# Mutations at the interface of a nanobody designed against CheW

The target is the purine-binding chemotaxis protein CheW from Desemzia. The nanobody is modelled against a site built from CheW strands, neighbouring loops and parts of helices, which it meets mainly through CDR1 and CDR3.

Target sequence: MQIVMFTIKDNYYAIESKNVEEITQQLTWTPVPNAPKWVQGLINLRGEVLTLINFQQLLYPDGEEKDLCYNRSIILSTDKGKVALMVDNVEEVTQVEPSAIELADKNAQEKVAGVISIKEKLVSMLNLDALLPKSEGE

Starting nanobody sequence: QVQLVESGGGLVQAGGSLRLSCAASRSISSNIVLGWYRQAPGKQRELVADIRGDGSTNYADSVKGRFTIARDNAKNTAYLQMNSLKPEDTAVYYCNARDQEINIILLWGQGTQVTVSS

Here is the predicted structure of the unmutated complex.
Amino acid sequence: MQIVMFTIKDNYYAIESKNVEEITQQLTWTPVPNAPKWVQGLINLRGEVLTLINFQQLLYPDGEEKDLCYNRSIILSTDKGKVALMVDNVEEVTQVEPSAIELADKNAQEKVAGVISIKEKLVSMLNLDALLPKSEGE
Amino acid sequence: QVQLVESGGGLVQAGGSLRLSCAASRSISSNIVLGWYRQAPGKQRELVADIRGDGSTNYADSVKGRFTIARDNAKNTAYLQMNSLKPEDTAVYYCNARDQEINIILLWGQGTQVTVSS
């Protein structure tokens, strides 16, 4: 399978490339009053308005807000439209063997589908459903 | 494959010491927390100690002053020095790796048995 590898700080993450529409540079975003913390804001991508997601806040809502270095957007396709994932850097797009992916712990699988080694680094394969919340009412 | 491998378990008399090692087979960042949990028969798995890449530590109250966790980032290894061992420390000890940025335990080791005889 083909994956997109990216970073938040020093931690490495990946998602399947089939869910990735494109990768852009940082985009100007507009805050949304009273939105959840994981909604960084709204972006305009060629006339289309997308939600910019702070996935650290989405996956770890009790964590302290930290300065994230926003250098890239990963545009994800969903059944209900597109969303943008706010990341520090995109490292590479590469092929991985599905058999090389260790299943994450069962309690982690809602958020992390598996763990893989890429260039001797631990990389967490994120579960796409965890990155695409449907509503605050879950 | 990314694995956590524990070693150093065994049988020891009460009052004795053991040193457990947990080695990651791949490079891990300072934002991955290495931790030790233990599970006695019929009990739930409980935190013993953990350590971040910056050296920050956390201990369960039951082991404070007796156990010391340390980390060698260059070797991707955490060590648990267990002193003044008691029969109630008898358990399977498991290492884990937790991504602190998303607060998720990613991997568990296979476990190593520690048995403290009275």

All structures and binding outcomes here are computational estimates, and none has been measured. Numbering is sequential along each chain and follows no antibody scheme. Residues marked "target" belong to CheW, and all others to the nanobody. Each design is made from and compared with the working design, the best so far, which is initially the starting nanobody.

## 1. Positions 101 and 103

This design puts serine in place of Glu101 and glycine in place of Asn103, both in CDR3. Glu101 lies against target Lys9, hydrogen-bonds to target Gln56 and forms a salt bridge with target Lys66, while Asn103 rests on target Tyr60.

Predicted engagement of the target wanes sharply, and the mutations are dropped. No reliable bound structure emerges. The smaller residues may sacrifice contact surface and loosen the loop.

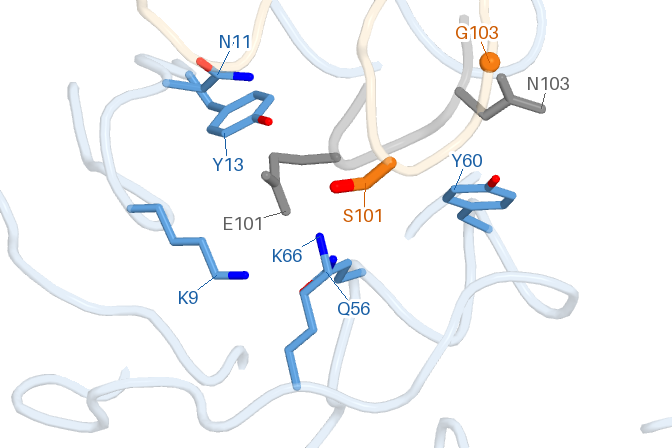
Serine in place of Glu101 and glycine in place of Asn103, overlaid on the earlier pose near target Lys9, Gln56, Tyr60 and Lys66, with old side chains gray, new ones orange and target residues blue. Only one of the repeated predictions is pictured each time, with dashes for its possible hydrogen bonds; some don't hold up in repeat predictions, and the text doesn't count them.

## 2. Positions 26 and 29

CDR1 receives lysine in place of Arg26 and asparagine in place of Ser29. Arg26 hydrogen-bonds to target Ser117 and pairs with the charge of target Glu120, and Ser29 hydrogen-bonds to target Asn11.

With these mutations, CheW is expected to find the nanobody a tighter partner, and this becomes the working design. Lys26 merely rests against target Ser117, but Asn29 contacts target Tyr12 and Leu122, hydrogen-bonding to the latter's backbone. The amide's longer reach may outweigh the lost salt bridge.

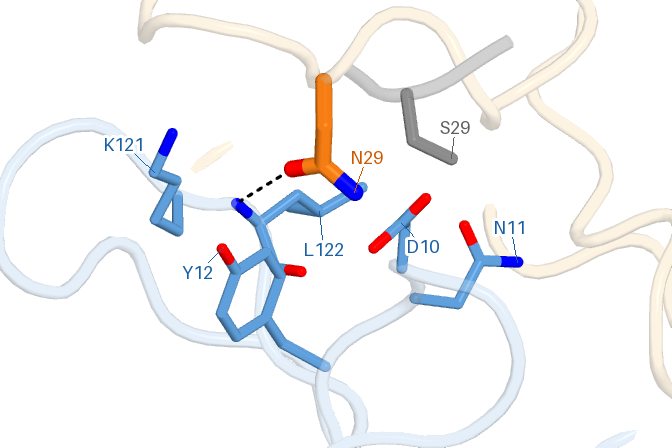
Asparagine in place of Ser29, with target Asn11, Tyr12 and Leu122.

## 3. Positions 29 and 105

The mutations are threonine in place of Asn29, which contacts target Tyr12 and Leu122, and leucine in place of Ile105, a CDR3 residue that grazes target Asp105 and Ala108.

Against the working design, this pair is predicted to lose on binding and is not kept. Leu105 stays peripheral. Thr29 touches target Asp10 and Tyr12 and hydrogen-bonds to target Asn11, as serine did. A short hydroxyl side chain may be less able to reach the target backbone.

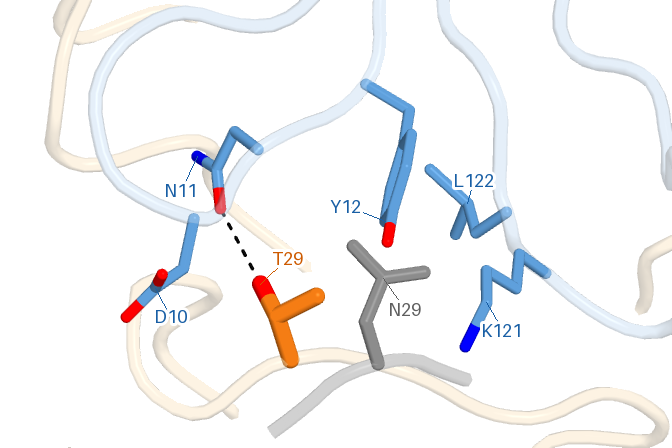
Threonine in place of Asn29, with target Asp10, Asn11, Tyr12 and Leu122.

## 4. Positions 100 and 107

CDR3 takes isoleucine in place of Gln100 and serine in place of Leu107. Gln100 only brushes target Asn11 and Tyr60, and Leu107 skims target Glu102, Leu103, Asp105 and Val115.

The computed binding verdict is strongly unfavorable, so the working design stands. The variant cannot be placed on CheW with confidence, and such light original contacts do not explain so large a loss.

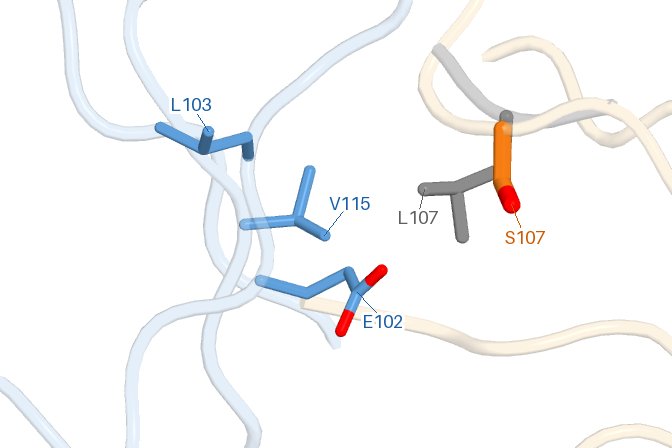
Serine in place of Leu107, overlaid on the earlier pose beside target Glu102, Leu103 and Val115.

## 5. Positions 32 and 103

This design has valine in place of Ile32 in CDR1 and lysine in place of Asn103. The old residues lean on target Leu122 and Tyr60, respectively.

Modelled engagement falls steeply, and neither mutation is retained. The bound arrangement is uncertain. Reduced nonpolar bulk at position 32 or a long, charged side chain at 103 could be responsible.

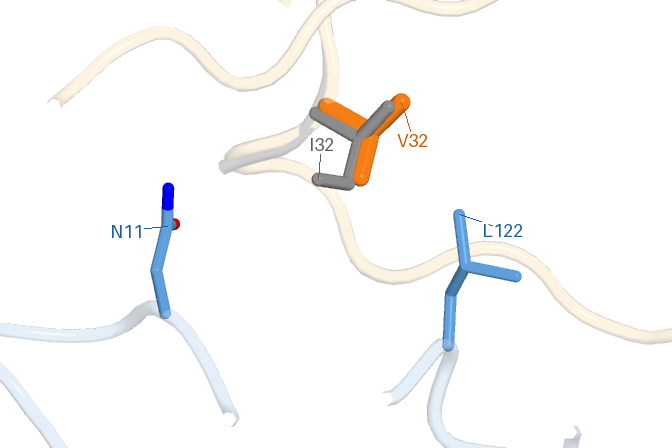
Valine in place of Ile32, with target Asn11 and Leu122.

## 6. Positions 100 and 101

CDR3 receives glutamate in place of Gln100 and valine in place of Glu101. Gln100 grazes target Asn11 and Tyr60, whereas Glu101 contacts target Lys9, Asn11 and Gln56 and forms a salt bridge with target Lys66.

With this pair built in, CheW is predicted to find a tighter partner, and both mutations are carried forward. Glu100 remains marginal. Val101 gives up the salt bridge but still lies against target Lys9 and Asn11, its backbone bonded to target Gln56. This suggests that packing and backbone geometry matter more than charge at position 101.

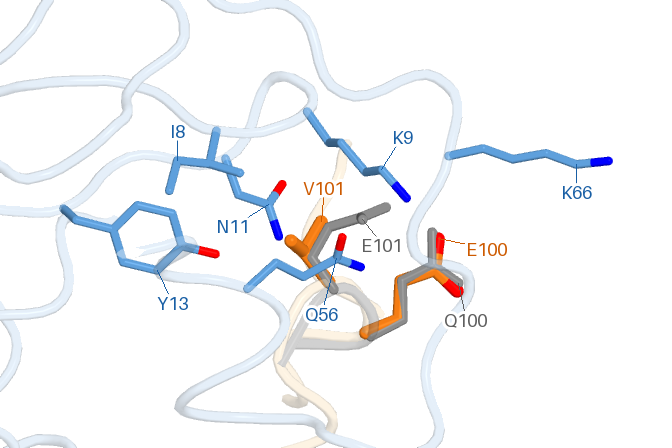
Valine in place of Glu101 and glutamate in place of Gln100, with target Lys9, Asn11, Gln56 and Lys66.

## 7. Positions 102 and 103

The mutations are leucine in place of Ile102, which sits against target Tyr13 and Leu59, and aspartate in place of Asn103, which rests on target Tyr60.

The pair likely loses to the working design on computed binding and is set aside. Leu102 keeps the same neighbours, and Asp103 adds a hydrogen bond to target Tyr60. However, the Val101 backbone loses its bond to target Gln56, so a shift in CDR3 may cost more than the new bond supplies.

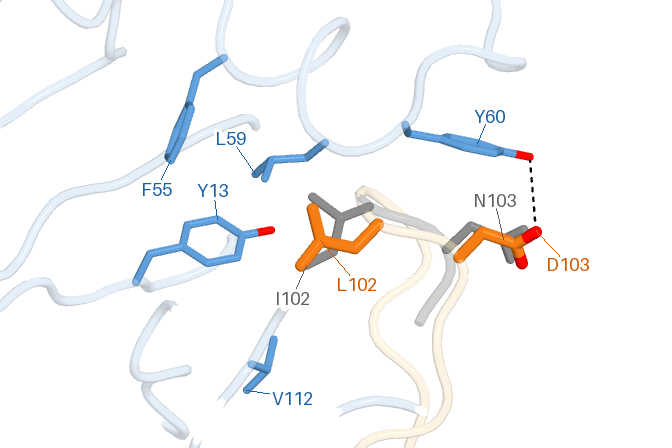
Leucine in place of Ile102 and aspartate in place of Asn103, with target Tyr13, Leu59 and Tyr60.

## 8. Positions 32 and 99

This design combines valine in place of Ile32 with asparagine in place of Asp99 in CDR3. Ile32 contacts target Leu122, and Asp99 hydrogen-bonds to target Asn11 and Tyr13.

Here the predicted binding verdict is heavily unfavorable, and the working design is unchanged. Val32 leaves target Leu122 and scarcely reaches target Asn11. Asn99 keeps the hydrogen bond to target Tyr13 but not that to target Asn11. A carboxylate, accepting through both oxygens, may bridge these residues better, although the valine could share the blame.

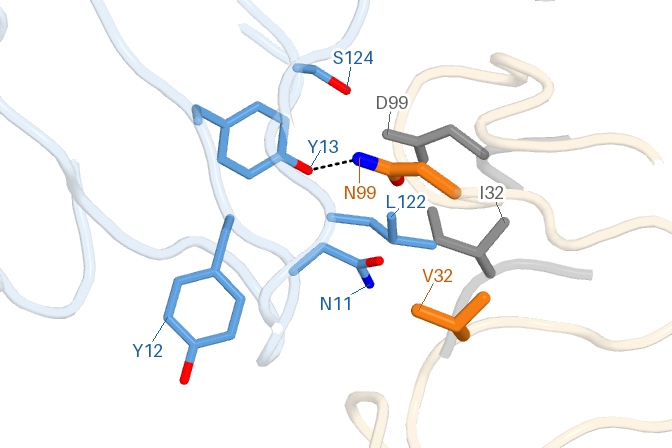
Asparagine in place of Asp99 and valine in place of Ile32, with target Asn11, Tyr13 and Leu122.

## 9. Positions 26 and 104

The nanobody takes leucine in place of Lys26, which touches target Ser117, and valine in place of Ile104, a CDR3 residue lying against target Ala108 and Lys111.

Predicted engagement intensifies, and both mutations join the working design. Val104 preserves those helix contacts. Leu26 spreads across target Ser117, Glu120 and Leu122, and Ser27 regains a backbone-to-backbone hydrogen bond with target Glu120 that the starting nanobody had. Better seating of CDR1 is a plausible cause, though neither mutation is tested alone.

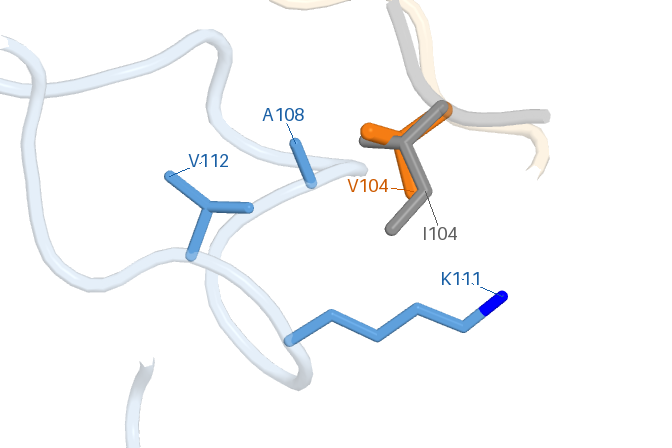
Valine in place of Ile104, with target Ala108, Lys111 and Val112.

## 10. Positions 28 and 32

CDR1 receives leucine in place of Ile28 and leucine in place of Ile32. Ile28 rests on target Leu122, and Ile32 now lies against target Asn11.

So altered, the nanobody is expected to be a looser partner for CheW, and both isoleucines stay. Each leucine only grazes target Leu122, and Leu32 hardly meets target Asn11. Since the isomers are similarly hydrophobic, the position of the branch probably matters.

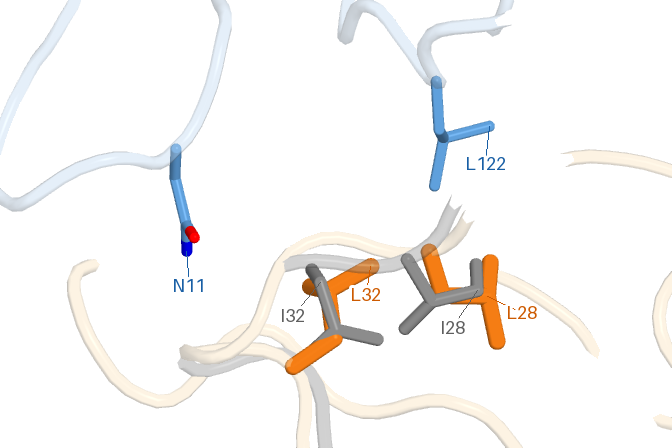
Leucines in place of Ile28 and Ile32, with target Asn11 and Leu122.

## 11. Positions 99 and 102

The mutations are asparagine in place of Asp99 and glutamate in place of Ile102. Asp99 bridges target Asn11 and Tyr13. Ile102 contacts target Tyr13 and Leu59, and its backbone hydrogen-bonds to target Lys111.

Against the working design, the pair is predicted to lose on binding by a wide margin and is discarded. No dependable complex is obtained. Charge is probably costly on the nonpolar patch, and the amide may again disturb the bridge.

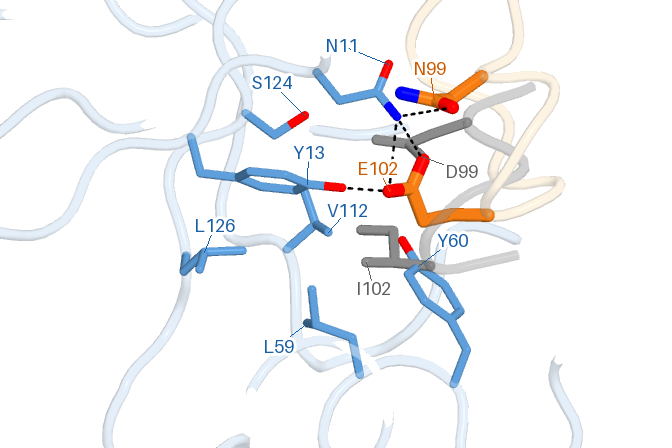
Glutamate in place of Ile102 and asparagine in place of Asp99, with target Asn11, Tyr13 and Leu59.

## 12. Positions 100 and 106

CDR3 takes leucine in place of Glu100, which brushes target Tyr60, and lysine in place of Leu106. Leu106 lies against target Val112 and pairs backbone to backbone with target Asp105.

For this pair, the modelled binding verdict is very unfavorable, and neither mutation is adopted. The new contacts cannot be assigned reliably. Lysine may be ill suited beside target Val112, though removing the glutamate could also matter.

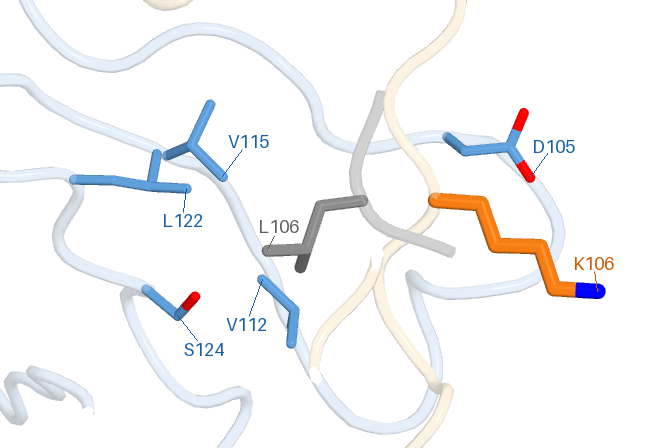
Lysine in place of Leu106, overlaid on the earlier pose near target Asp105, Val112, Val115 and Leu122.

## 13. Positions 27 and 107

This design has glutamine in place of Ser27, whose backbone bonds to that of target Glu120, and phenylalanine in place of Leu107, which skims target Asp105 and Val115.

Computed engagement wanes, and the working design stands. Phe107 settles against target Val115, while Gln27 touches target Glu120 without the backbone bond. Framework Val2 loses contact with target Val115, Ile116 and Ser117, perhaps because the ring crowds it out.

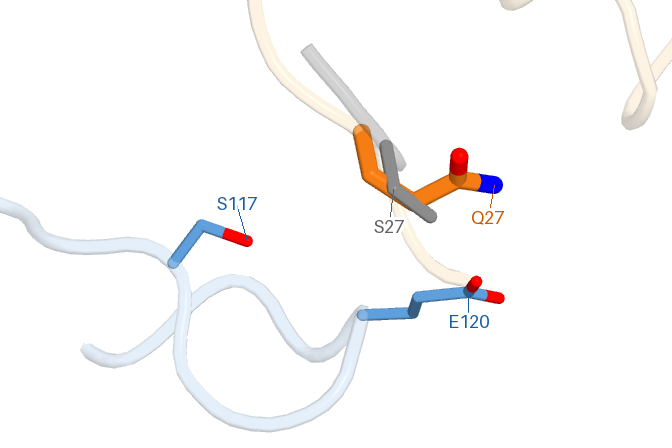
Glutamine in place of Ser27 near target Ser117 and Glu120, with the old nanobody overlaid on the new pose.

## 14. Positions 26 and 102

The mutations are arginine in place of Leu26, which spans target Ser117, Glu120 and Leu122, and valine in place of Ile102, which meets target Tyr13, Leu59 and Lys111.

CheW is predicted to find this variant a looser partner, and it is not kept. Val102 retains the isoleucine's partners, but Arg26 keeps only target Ser117, and Val2 slips from target Glu102, Val115 and Ile116. The reduced packing suggests that leucine suits position 26 better, although the smaller valine may contribute.

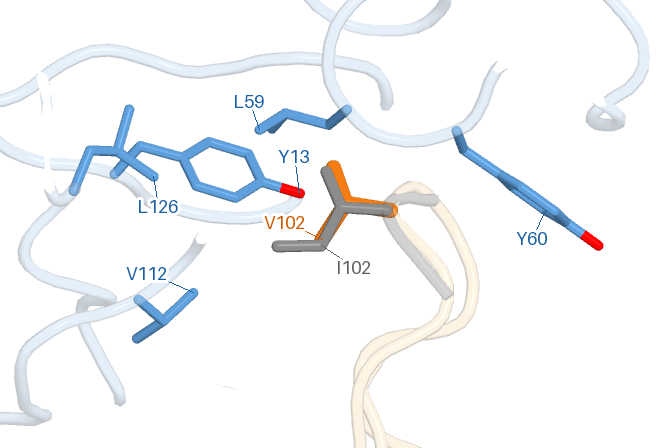
Valine in place of Ile102, with target Tyr13, Leu59 and Tyr60.

## 15. Positions 29 and 107

The nanobody receives phenylalanine in place of Asn29 and tyrosine in place of Leu107. Asn29 now hydrogen-bonds to the backbone of target Asp10 and rests on target Tyr12, while Leu107 lightly touches target Asp105 and Val115.

The pair likely loses to the working design on modelled binding and is dropped. Phe29 forfeits the asparagine's contacts and only grazes target Glu120. Tyr107 meets target Ala104 and Val115, but Val2 again leaves target Val115, Ile116 and Ser117. Either loss could account for the result.

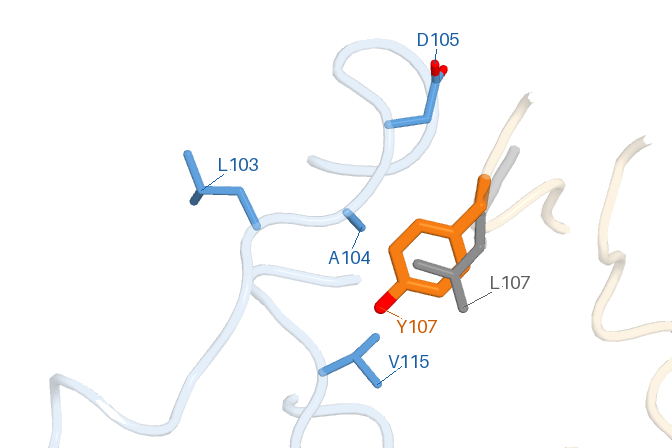
Tyrosine in place of Leu107, with target Ala104, Asp105 and Val115.

## The best design

Design 9 is best overall, with predicted binding far better than that of the starting nanobody and a confidently modelled interface. It carries leucine in place of Arg26, asparagine in place of Ser29, glutamate in place of Gln100, and valines in place of Glu101 and Ile104.

Final sequence: QVQLVESGGGLVQAGGSLRLSCAASLSINSNIVLGWYRQAPGKQRELVADIRGDGSTNYADSVKGRFTIARDNAKNTAYLQMNSLKPEDTAVYYCNARDEVINVILLWGQGTQVTVSS

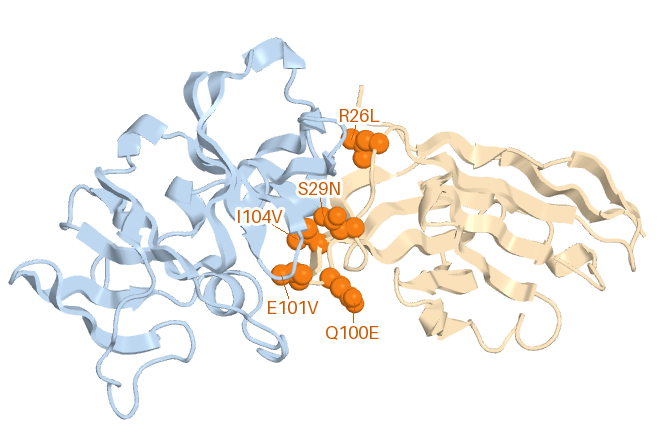
The whole final complex, with CheW pale blue, the nanobody pale orange and side chains that differ from the start as orange spheres.

## What CheW wants from a binder

Because the mutations come in pairs, preferences at single positions are inferences. In CDR1, the predictions favor leucine at 26 and isoleucine at 28 against target Leu122, isoleucine at 32 beside target Asn11, and an asparagine at 29 that reaches the target backbone.

In CDR3, they favor aspartate at 99 bridging target Asn11 and Tyr13, and asparagine at 103 against target Tyr60. Aliphatic side chains suit the other main contacts: Val101 by target Lys9, Ile102 on target Tyr13 and Leu59, Val104 on target Ala108, and Leu106 on target Val112. The favored interface keeps backbone hydrogen bonds from Ser27, Val101 and Leu106 while doing without the original salt bridges.

The predictions disfavor designs with charge at 102, 103 or 106, asparagine at 99, reshaped isoleucines at 28, 32 or 102, or a ring at 107 that may displace Val2.